Reshaping a minibinder against a bacterial methyltransferase

The binder covers a mixed surface on its target, an S-adenosylmethionine-dependent methyltransferase from Pseudomonadota. A helix near the target's N-terminus, a loop rich in acidic and hydrophobic residues, and a helical stretch near the C-terminus together present nonpolar patches interspersed with histidines and charged side chains.

The target sequence is: MTTPATETVSPISQWYDMMTRMFPDQRLTFLNYGYLAQDSDFDWINDADLEQKCSVNLIRTLLGDSDLRGKKVLEIGSGRGGNCSYLARYTGAASVTGLDFCPAHIELCNRVHALPGLSFVGGDAMALPFADNEFDVVINIESSHCYPDLNTFGAEVQRVLKQDGRFFYADTMKGDNTSALSEPDSIGVDFFSNVLAQHQAMIEHARFKVEEHRDISDGVIRAFESQDGHLKHLLRSLVEEKKQQREPLPPEVWHAFDTMFHFFDDSGIKAYKNGHLAYKFWRLQKAA

The starting minibinder, 92 residues long, is: STLQEKLKKIAENIKGKMEEVIEKDPEDKDVVEEFYEELEEIINNLENFSKKLKDLKDKYKDKIKNDLVGFLFDQLFHKLIMMYIMYLLQNA

The two are predicted to dock like this:
Amino acid sequence: MTTPATETVSPISQWYDMMTRMFPDQRLTFLNYGYLAQDSDFDWINDADLEQKCSVNLIRTLLGDSDLRGKKVLEIGSGRGGNCSYLARYTGAASVTGLDFCPAHIELCNRVHALPGLSFVGGDAMALPFADNEFDVVINIESSHCYPDLNTFGAEVQRVLKQDGRFFYADTMKGDNTSALSEPDSIGVDFFSNVLAQHQAMIEHARFKVEEHRDISDGVIRAFESQDGHLKHLLRSLVEEKKQQREPLPPEVWHAFDTMFHFFDDSGIKAYKNGHLAYKFWRLQKAA
Amino acid sequence: STLQEKLKKIAENIKGKMEEVIEKDPEDKDVVEEFYEELEEIINNLENFSKKLKDLKDKYKDKIKNDLVGFLFDQLFHKLIMMYIMYLLQNA
Repeated sequence: MTTPATETVSPISQWYDMMTRMFPDQRLTFLNYGYLAQDSDFDWINDADLEQKCSVNLIRTLLGDSDLRGKKVLEIGSGRGGNCSYLARYTGAASVTGLDFCPAHIELCNRVHALPGLSFVGGDAMALPFADNEFDVVINIESSHCYPDLNTFGAEVQRVLKQDGRFFYADTMKGDNTSALSEPDSIGVDFFSNVLAQHQAMIEHARFKVEEHRDISDGVIRAFESQDGHLKHLLRSLVEEKKQQREPLPPEVWHAFDTMFHFFDDSGIKAYKNGHLAYKFWRLQKAA
Repeated sequence: STLQEKLKKIAENIKGKMEEVIEKDPEDKDVVEEFYEELEEIINNLENFSKKLKDLKDKYKDKIKNDLVGFLFDQLFHKLIMMYIMYLLQNA
């Protein structure tokens, strides 16, 4: 058996592996879109988080006044570990486990996020490697649009949650003006494939109780428009450093970054403002 | 090739969605037909694909008037470039 011919490696994992080699340290730790309320202040934030304060503020906003002290917390889709690090440093959680499909993310996180009670596990959201009723809290941010079957995902979240456990769930999605034209995309890179109804169907199928549901698109727009503390400023600076070092990458990689920056600077802002995209979250509870 | 088949499938899928919009509001019909003719040539010959794709996007981005067609246009180019990158990373 030859390993390359019989092993399926996710193309998105290869993109993240390349990103991890380009940016191998803890300076780039959050990949979420960020959030700013109209009157956000940051008197509470640690200096180490200032470069991505909009990303920290999104997680904080998702959790709201929820008390995680002493809780066992799982993040599904932990990426570069920023959200998990936030949870371990700010919330008093007894333990935080990050699960991610990408092996390069797990290696990075184990190397840069060495905190008491924080661990990272490789795994598949469709078949979580955890026992029934193991976690008090599950968090999933900007990840479920990558999953092939939301109902299977929802059932696994329900299974690993304790009774009265809570599920904090957020993603960007197609907005009301494009929902009728939306369809699942089996090609694997449609970050905007899901419509509200698909998320609602998963929530209903898994029998979660809805404690709160919010559209936070206005705050995401505000973060995209911000002059500092957003992912786009940090990432643009890091990419420019790599260009100055003449990093030997295919030109298509640089074009992909340019597309991402255009999204943050212009086309994404327009899409949220005119209702082609929405950013929504839910605070959910496991049914008794 | 298999890559070209995947790129053509993406293009055909989004074209169908644009045509549903154009059927009710035809203001972008000629523009959409023009850029799809050029896009087909780019997909049929992958030399300098990402540069040609970017140049095509830049040529037409300000000519589309309907907001929903404009959103589908942006989605089309995002999907095409990401599929191509994933192909390159798999074959590096």

At the outset, the binder meets this surface mainly through helix 4, with smaller contributions from helices 1 and 3. All structures and binding outcomes described here are computed, and none has been measured. Each variant is built from and compared with the reference, meaning the best design so far.

1. Consider Phe71→His, which is predicted to hurt binding severely. In the reference, Phe71 on binder helix 4 rests against target Thr178, Ala271, His276 and Leu277. With histidine there, the binder can no longer be placed on the target with confidence, so no new contacts can be described. A smaller, more polar ring probably suits this partly hydrophobic site poorly. Phe71 stays.

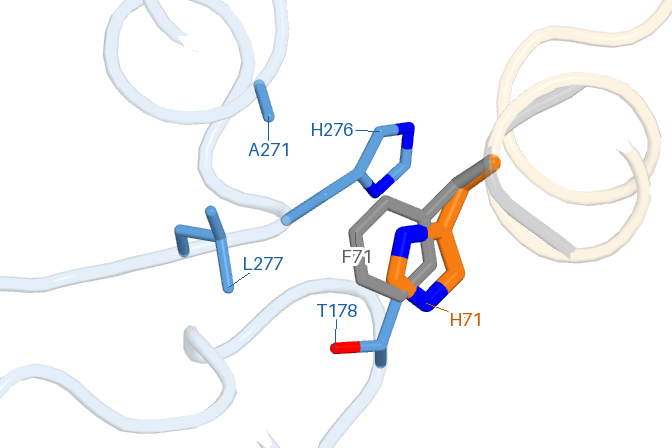
Phe71→His is overlaid on the reference pose, with the old side chain gray, the new one orange, and target Thr178, Ala271, His276 and Leu277 blue. Dashes in these pictures mark polar contacts in a single prediction; a bond that most other predictions lack is treated as absent in the text.

2. Applied to this binder, Ile85→Phe is predicted to be roughly neutral for binding. Ile85, farther along helix 4, contacts target Trp15, Glu252 and Ala256. Phenylalanine keeps Trp15 and Glu252 but exchanges Ala256 for Met18 and Val253. The patch appears to accept either hydrophobic shape, one set of nonpolar contacts standing in for another. The reference keeps Ile85.

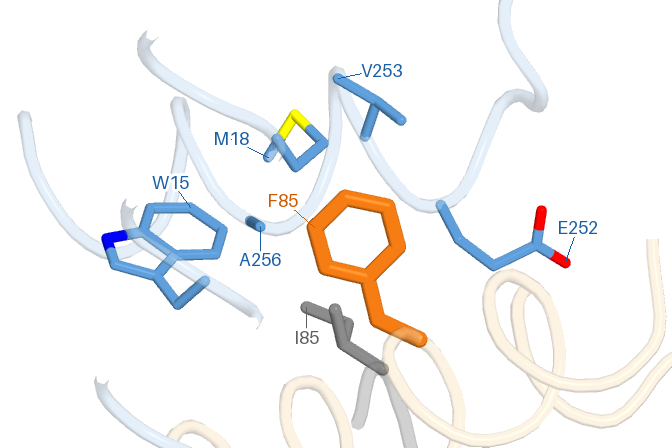
Ile85→Phe is shown with target Trp15, Met18, Glu252, Val253 and Ala256.

3. It seems from the prediction that Lys51→Glu, placed in the reference, is favorable to binding. Neither side chain at this helix 3 position makes a lasting contact with the target, although elsewhere binder Lys17 now lies against target Leu181. The local contacts do not explain the gain, which may be an indirect effect of reversing the charge. Glu51 is carried forward.

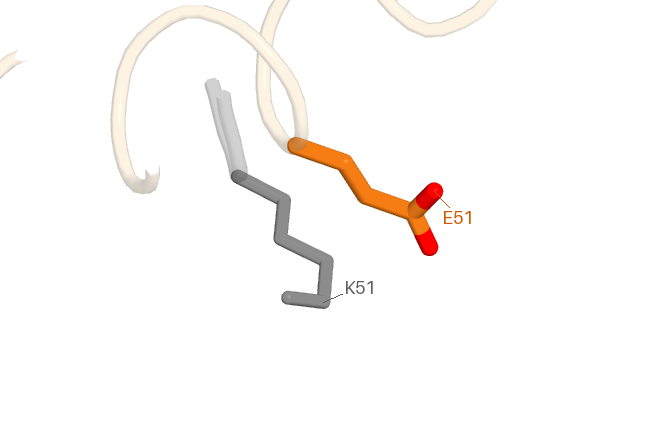
Lys51→Glu is shown with no target residue near enough to be drawn.

4. With Lys57→Tyr in place, the binder is expected to bind the target far more readily. Lys57 on helix 3 has no consistent partner on the target, whereas tyrosine lies against target His255 and Thr259 and hydrogen-bonds to His262. Elsewhere, binder Lys54 gains a salt bridge to target Asp258, and binder Asp67 gains contact with target Lys270 and a hydrogen bond to Asn274. Binder Phe71 gives up target Thr178 and His276. A rigid ring tipped with a hydroxyl can pack and hydrogen-bond at once, which plausibly brings more of helix 3 into the interface. This variant becomes the reference.

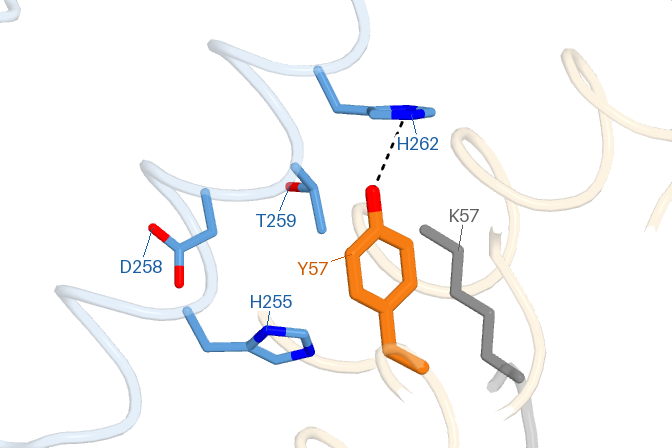
Lys57→Tyr is shown with target His255, Asp258, Thr259 and His262.

5. Carrying Lys17→Arg, the binder is predicted to bind much like the reference. Lys17 on helix 1 touches target Leu181 and forms a salt bridge with Asp185. Arginine settles against target Ala180 instead, and binder Ile85 loses contact with target Val253. The salt bridge apparently contributes little, as is common for ion pairs exposed to water. Lys17 is retained.

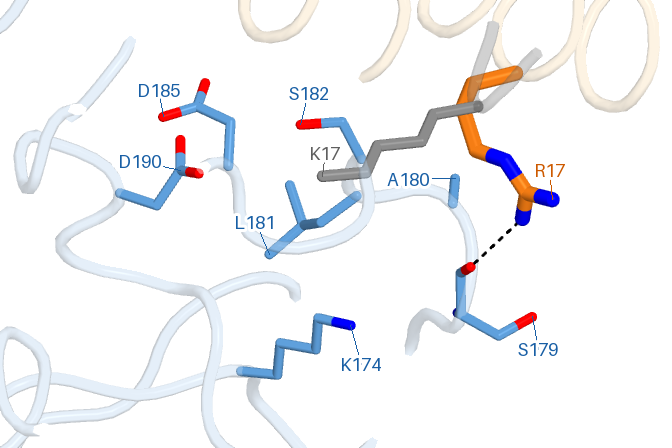
Lys17→Arg is shown with nearby target residues, including Ala180, Leu181 and Asp185.

6. The Phe71→Met variant shows poorer predicted binding. In the current reference, the binder's Phe71 ring sits among target Phe192, Phe263, Ala271 and Leu277. Methionine still reaches Ala271 and Leu277 but loses the aromatic partners. Taken with the histidine variant, this suggests that the pocket prefers a side chain that is both aromatic and nonpolar. Phe71 is kept.

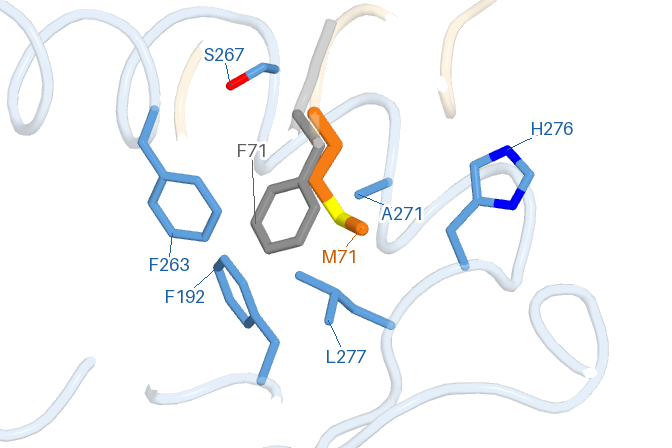
Phe71→Met is shown with target residues including Phe192, Phe263, Ala271 and Leu277.

7. Consider His78→Asp, which is computed to weaken binding. His78, in the middle of helix 4, hydrogen-bonds to target Thr259 and leans on Met260. The shorter aspartate only grazes target Phe191 and Thr259. Binder Phe71 also parts from target Phe192, and binder Ile85 from target Val253. The likely costs are the lost hydrogen bond and a charge placed beside nonpolar residues. His78 remains.

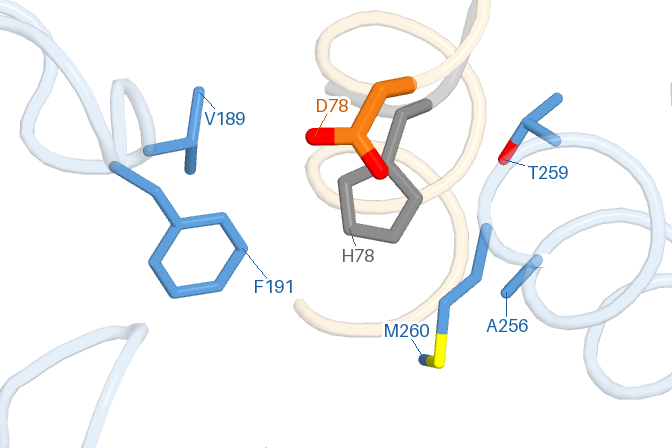
His78→Asp is shown with target Val189, Phe191, Ala256, Thr259 and Met260.

8. Applied to the reference, Leu68→Ala is predicted to be highly detrimental to binding. Leu68, early in helix 4, spans target Leu181 and His276, while alanine only brushes His276. Binder Phe77 gains contact with target Thr259, but binder Tyr57, Phe71 and Asp74 lose their packing against target Thr259, Phe263 and His262, respectively. The bulk of leucine seems to help seat the surrounding interface, something a methyl group is too small to do. Leu68 stays.

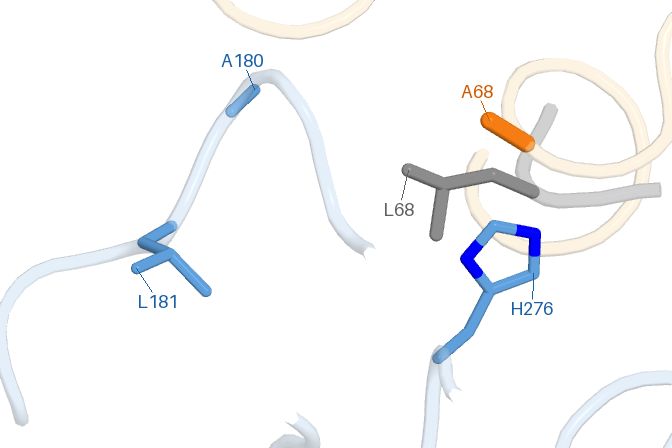
Leu68→Ala is shown with target Ala180, Leu181 and His276.

9. It seems that Tyr57→Leu is strongly unfavorable to modelled binding. Tyrosine's contacts from helix 3 to target His255, Thr259 and His262 vanish, and leucine finds no stable replacement. The salt bridge from binder Lys54 to target Asp258 also goes, as do the contacts of binder Lys17 and Asp67 with target Leu181 and Lys270. New contacts from binder Phe77 and Leu88 to target Thr259 and Pro250 do not compensate. Since neither lysine nor leucine engages this site, the reach, flat ring and hydroxyl of tyrosine probably matter more than hydrophobicity alone. Tyr57 is retained.

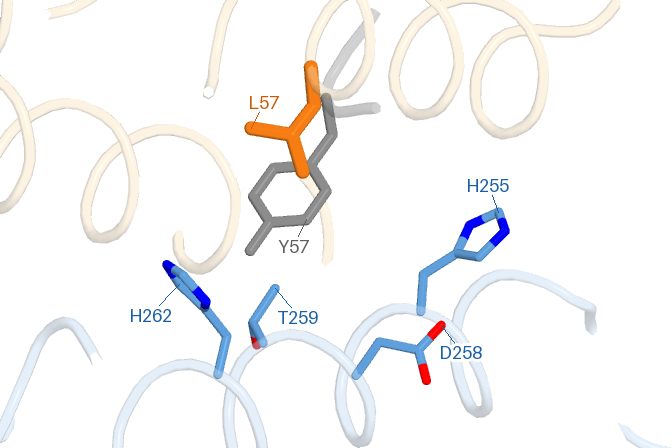
Tyr57→Leu is shown with target His255, Asp258, Thr259 and His262.

10. With Asp67→Asn in place, the binder is expected to bind far less readily. Asp67, near the start of helix 4, lies against target Lys270 and hydrogen-bonds to Asn274. Asparagine makes only glancing contact with target Asn274 and His276, and binder His78 loses target Met260. Because aspartate and asparagine are nearly the same size, the result points to the carboxylate, a strong hydrogen-bond acceptor whose charge complements the nearby lysine. Asp67 is kept.

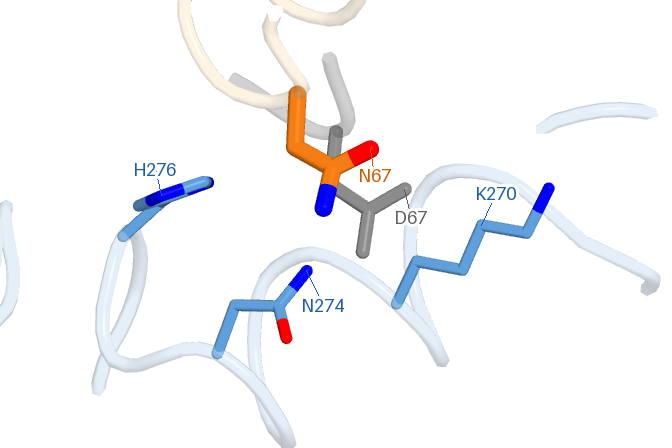
Asp67→Asn is shown with target Lys270, Asn274 and His276.

11. Carrying Ser50→Asp, the binder is predicted to bind far worse than the reference. Ser50 on helix 3 touches target Glu252 and hydrogen-bonds to it. Aspartate stays against Glu252 but replaces that bond with a close approach of negative charges. Although a backbone hydrogen bond to target His255 appears, binder Phe71, His78 and Ile85 lose target Phe263, Met260 and Val253, respectively. Repulsion at this spot probably disturbs the fit of helix 4 as well. Ser50 remains.

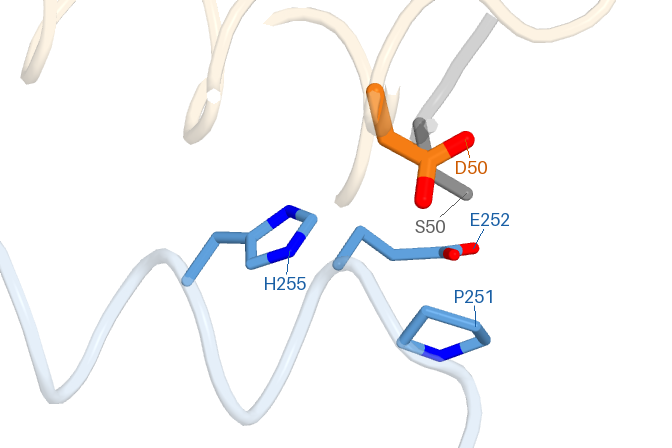
Ser50→Asp is shown with target Pro251, Glu252 and His255.

12. The Leu53→Tyr variant shows better predicted binding. Leucine and tyrosine at this helix 3 position both rest on target His255, but in the variant binder Ser50 gains hydrogen bonding to that histidine, including through the backbone. An aromatic ring may fit the flat imidazole better and steady it for its neighbors. Tyr53 joins Glu51 and Tyr57 in the new reference.

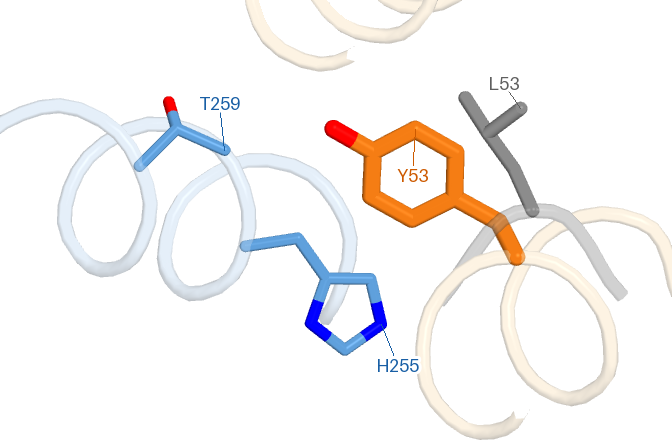
Leu53→Tyr is shown with target His255 and Thr259.

13. Consider Lys61→His, which is predicted to hurt binding greatly. Lys61 on helix 3 lies along target His262, which the new histidine scarcely reaches. Binder Phe77 gains target Thr259, but target His255 loses its hydrogen bonding with binder Ser50 and its contact with binder Tyr53. The long, flexible lysine may bridge a gap that a short ring cannot without shifting the helix. Lys61 stays.

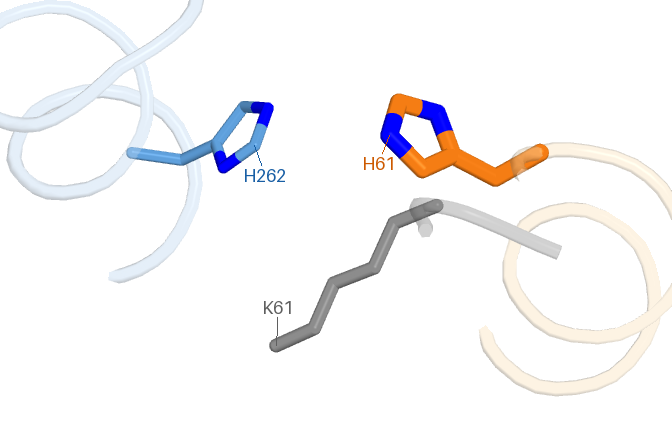
Lys61→His is shown with target His262.

14. Applied to this binder, Gly70→Thr is predicted to be about neutral for binding. Gly70 on helix 4 just skims target Ser267, and threonine makes similarly faint contact with target His262, Asp266 and Ser267. Binder Lys17 picks up a salt bridge to target Asp185, and binder Tyr57 a hydrogen bond to target His262, both seen in earlier designs, yet no clear advantage follows. The position apparently has room for a small side chain without needing one. Gly70 is retained.

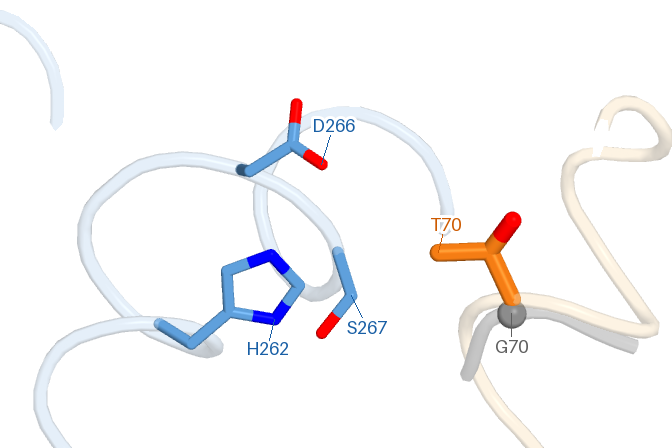
Gly70→Thr is shown with target His262, Asp266 and Ser267.

15. It seems that Glu20→Lys, placed in the reference, is strongly unfavorable to computed binding. Glu20 on helix 1 only grazes target Ser179 and Ala180, yet the lysine variant yields no reliable bound arrangement. Such light contacts do not explain so large an effect, though the charge reversal might upset interactions within the binder. Glu20 is kept.

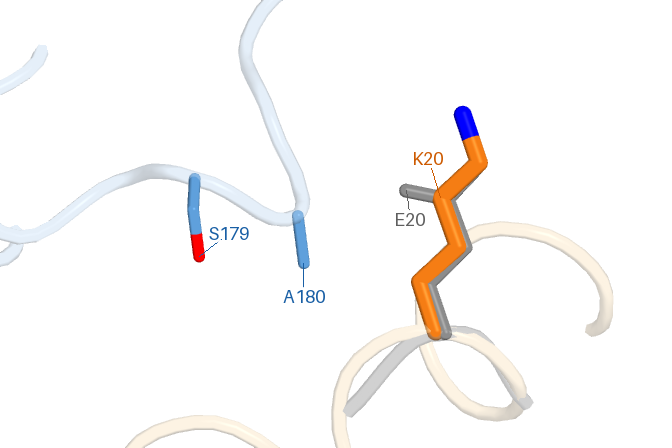
Glu20→Lys is overlaid on the reference pose beside target Ser179 and Ala180.

The best design overall is variant 12, which carries Lys51→Glu, Leu53→Tyr and Lys57→Tyr. It is predicted to bind far better than the starting design, and its interface is modelled with confidence.

Its sequence is: STLQEKLKKIAENIKGKMEEVIEKDPEDKDVVEEFYEELEEIINNLENFSEKYKDLYDKYKDKIKNDLVGFLFDQLFHKLIMMYIMYLLQNA

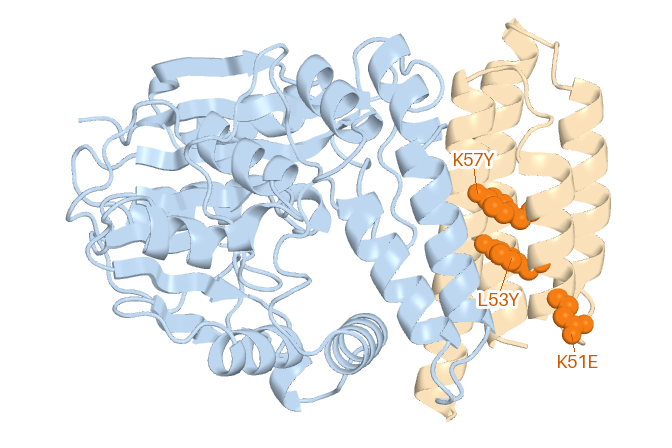
The final complex is shown with the target pale blue, the binder pale orange, and the side chains that differ from the start as orange spheres.

Against this target, the predictions favor a binder that engages through both helix 4 and helix 3. On helix 4, they favor a carboxylate at position 67 beside target Lys270 and Asn274, a bulky hydrophobe at 68 between target Leu181 and His276, phenylalanine at 71 in the pocket lined by target Phe192 and Phe263, and histidine at 78 to hydrogen-bond with target Thr259. Binder position 85 accepts either isoleucine or phenylalanine against target Trp15.

On helix 3, the predictions favor a small, neutral hydrogen-bond donor at position 50 beside target Glu252, tyrosines at 53 and 57 over target His255 and Thr259, and a long lysine at 61 against target His262. They also prefer glutamate to lysine at binder positions 20 and 51, for reasons the contacts leave open. The changes they disfavor are trimming the hydrophobe at 68, replacing the large rings at 57 and 71, shortening the reach of 61, neutralizing 67, and placing aspartate at 50 or 78, where it faces an acidic or largely nonpolar part of the target.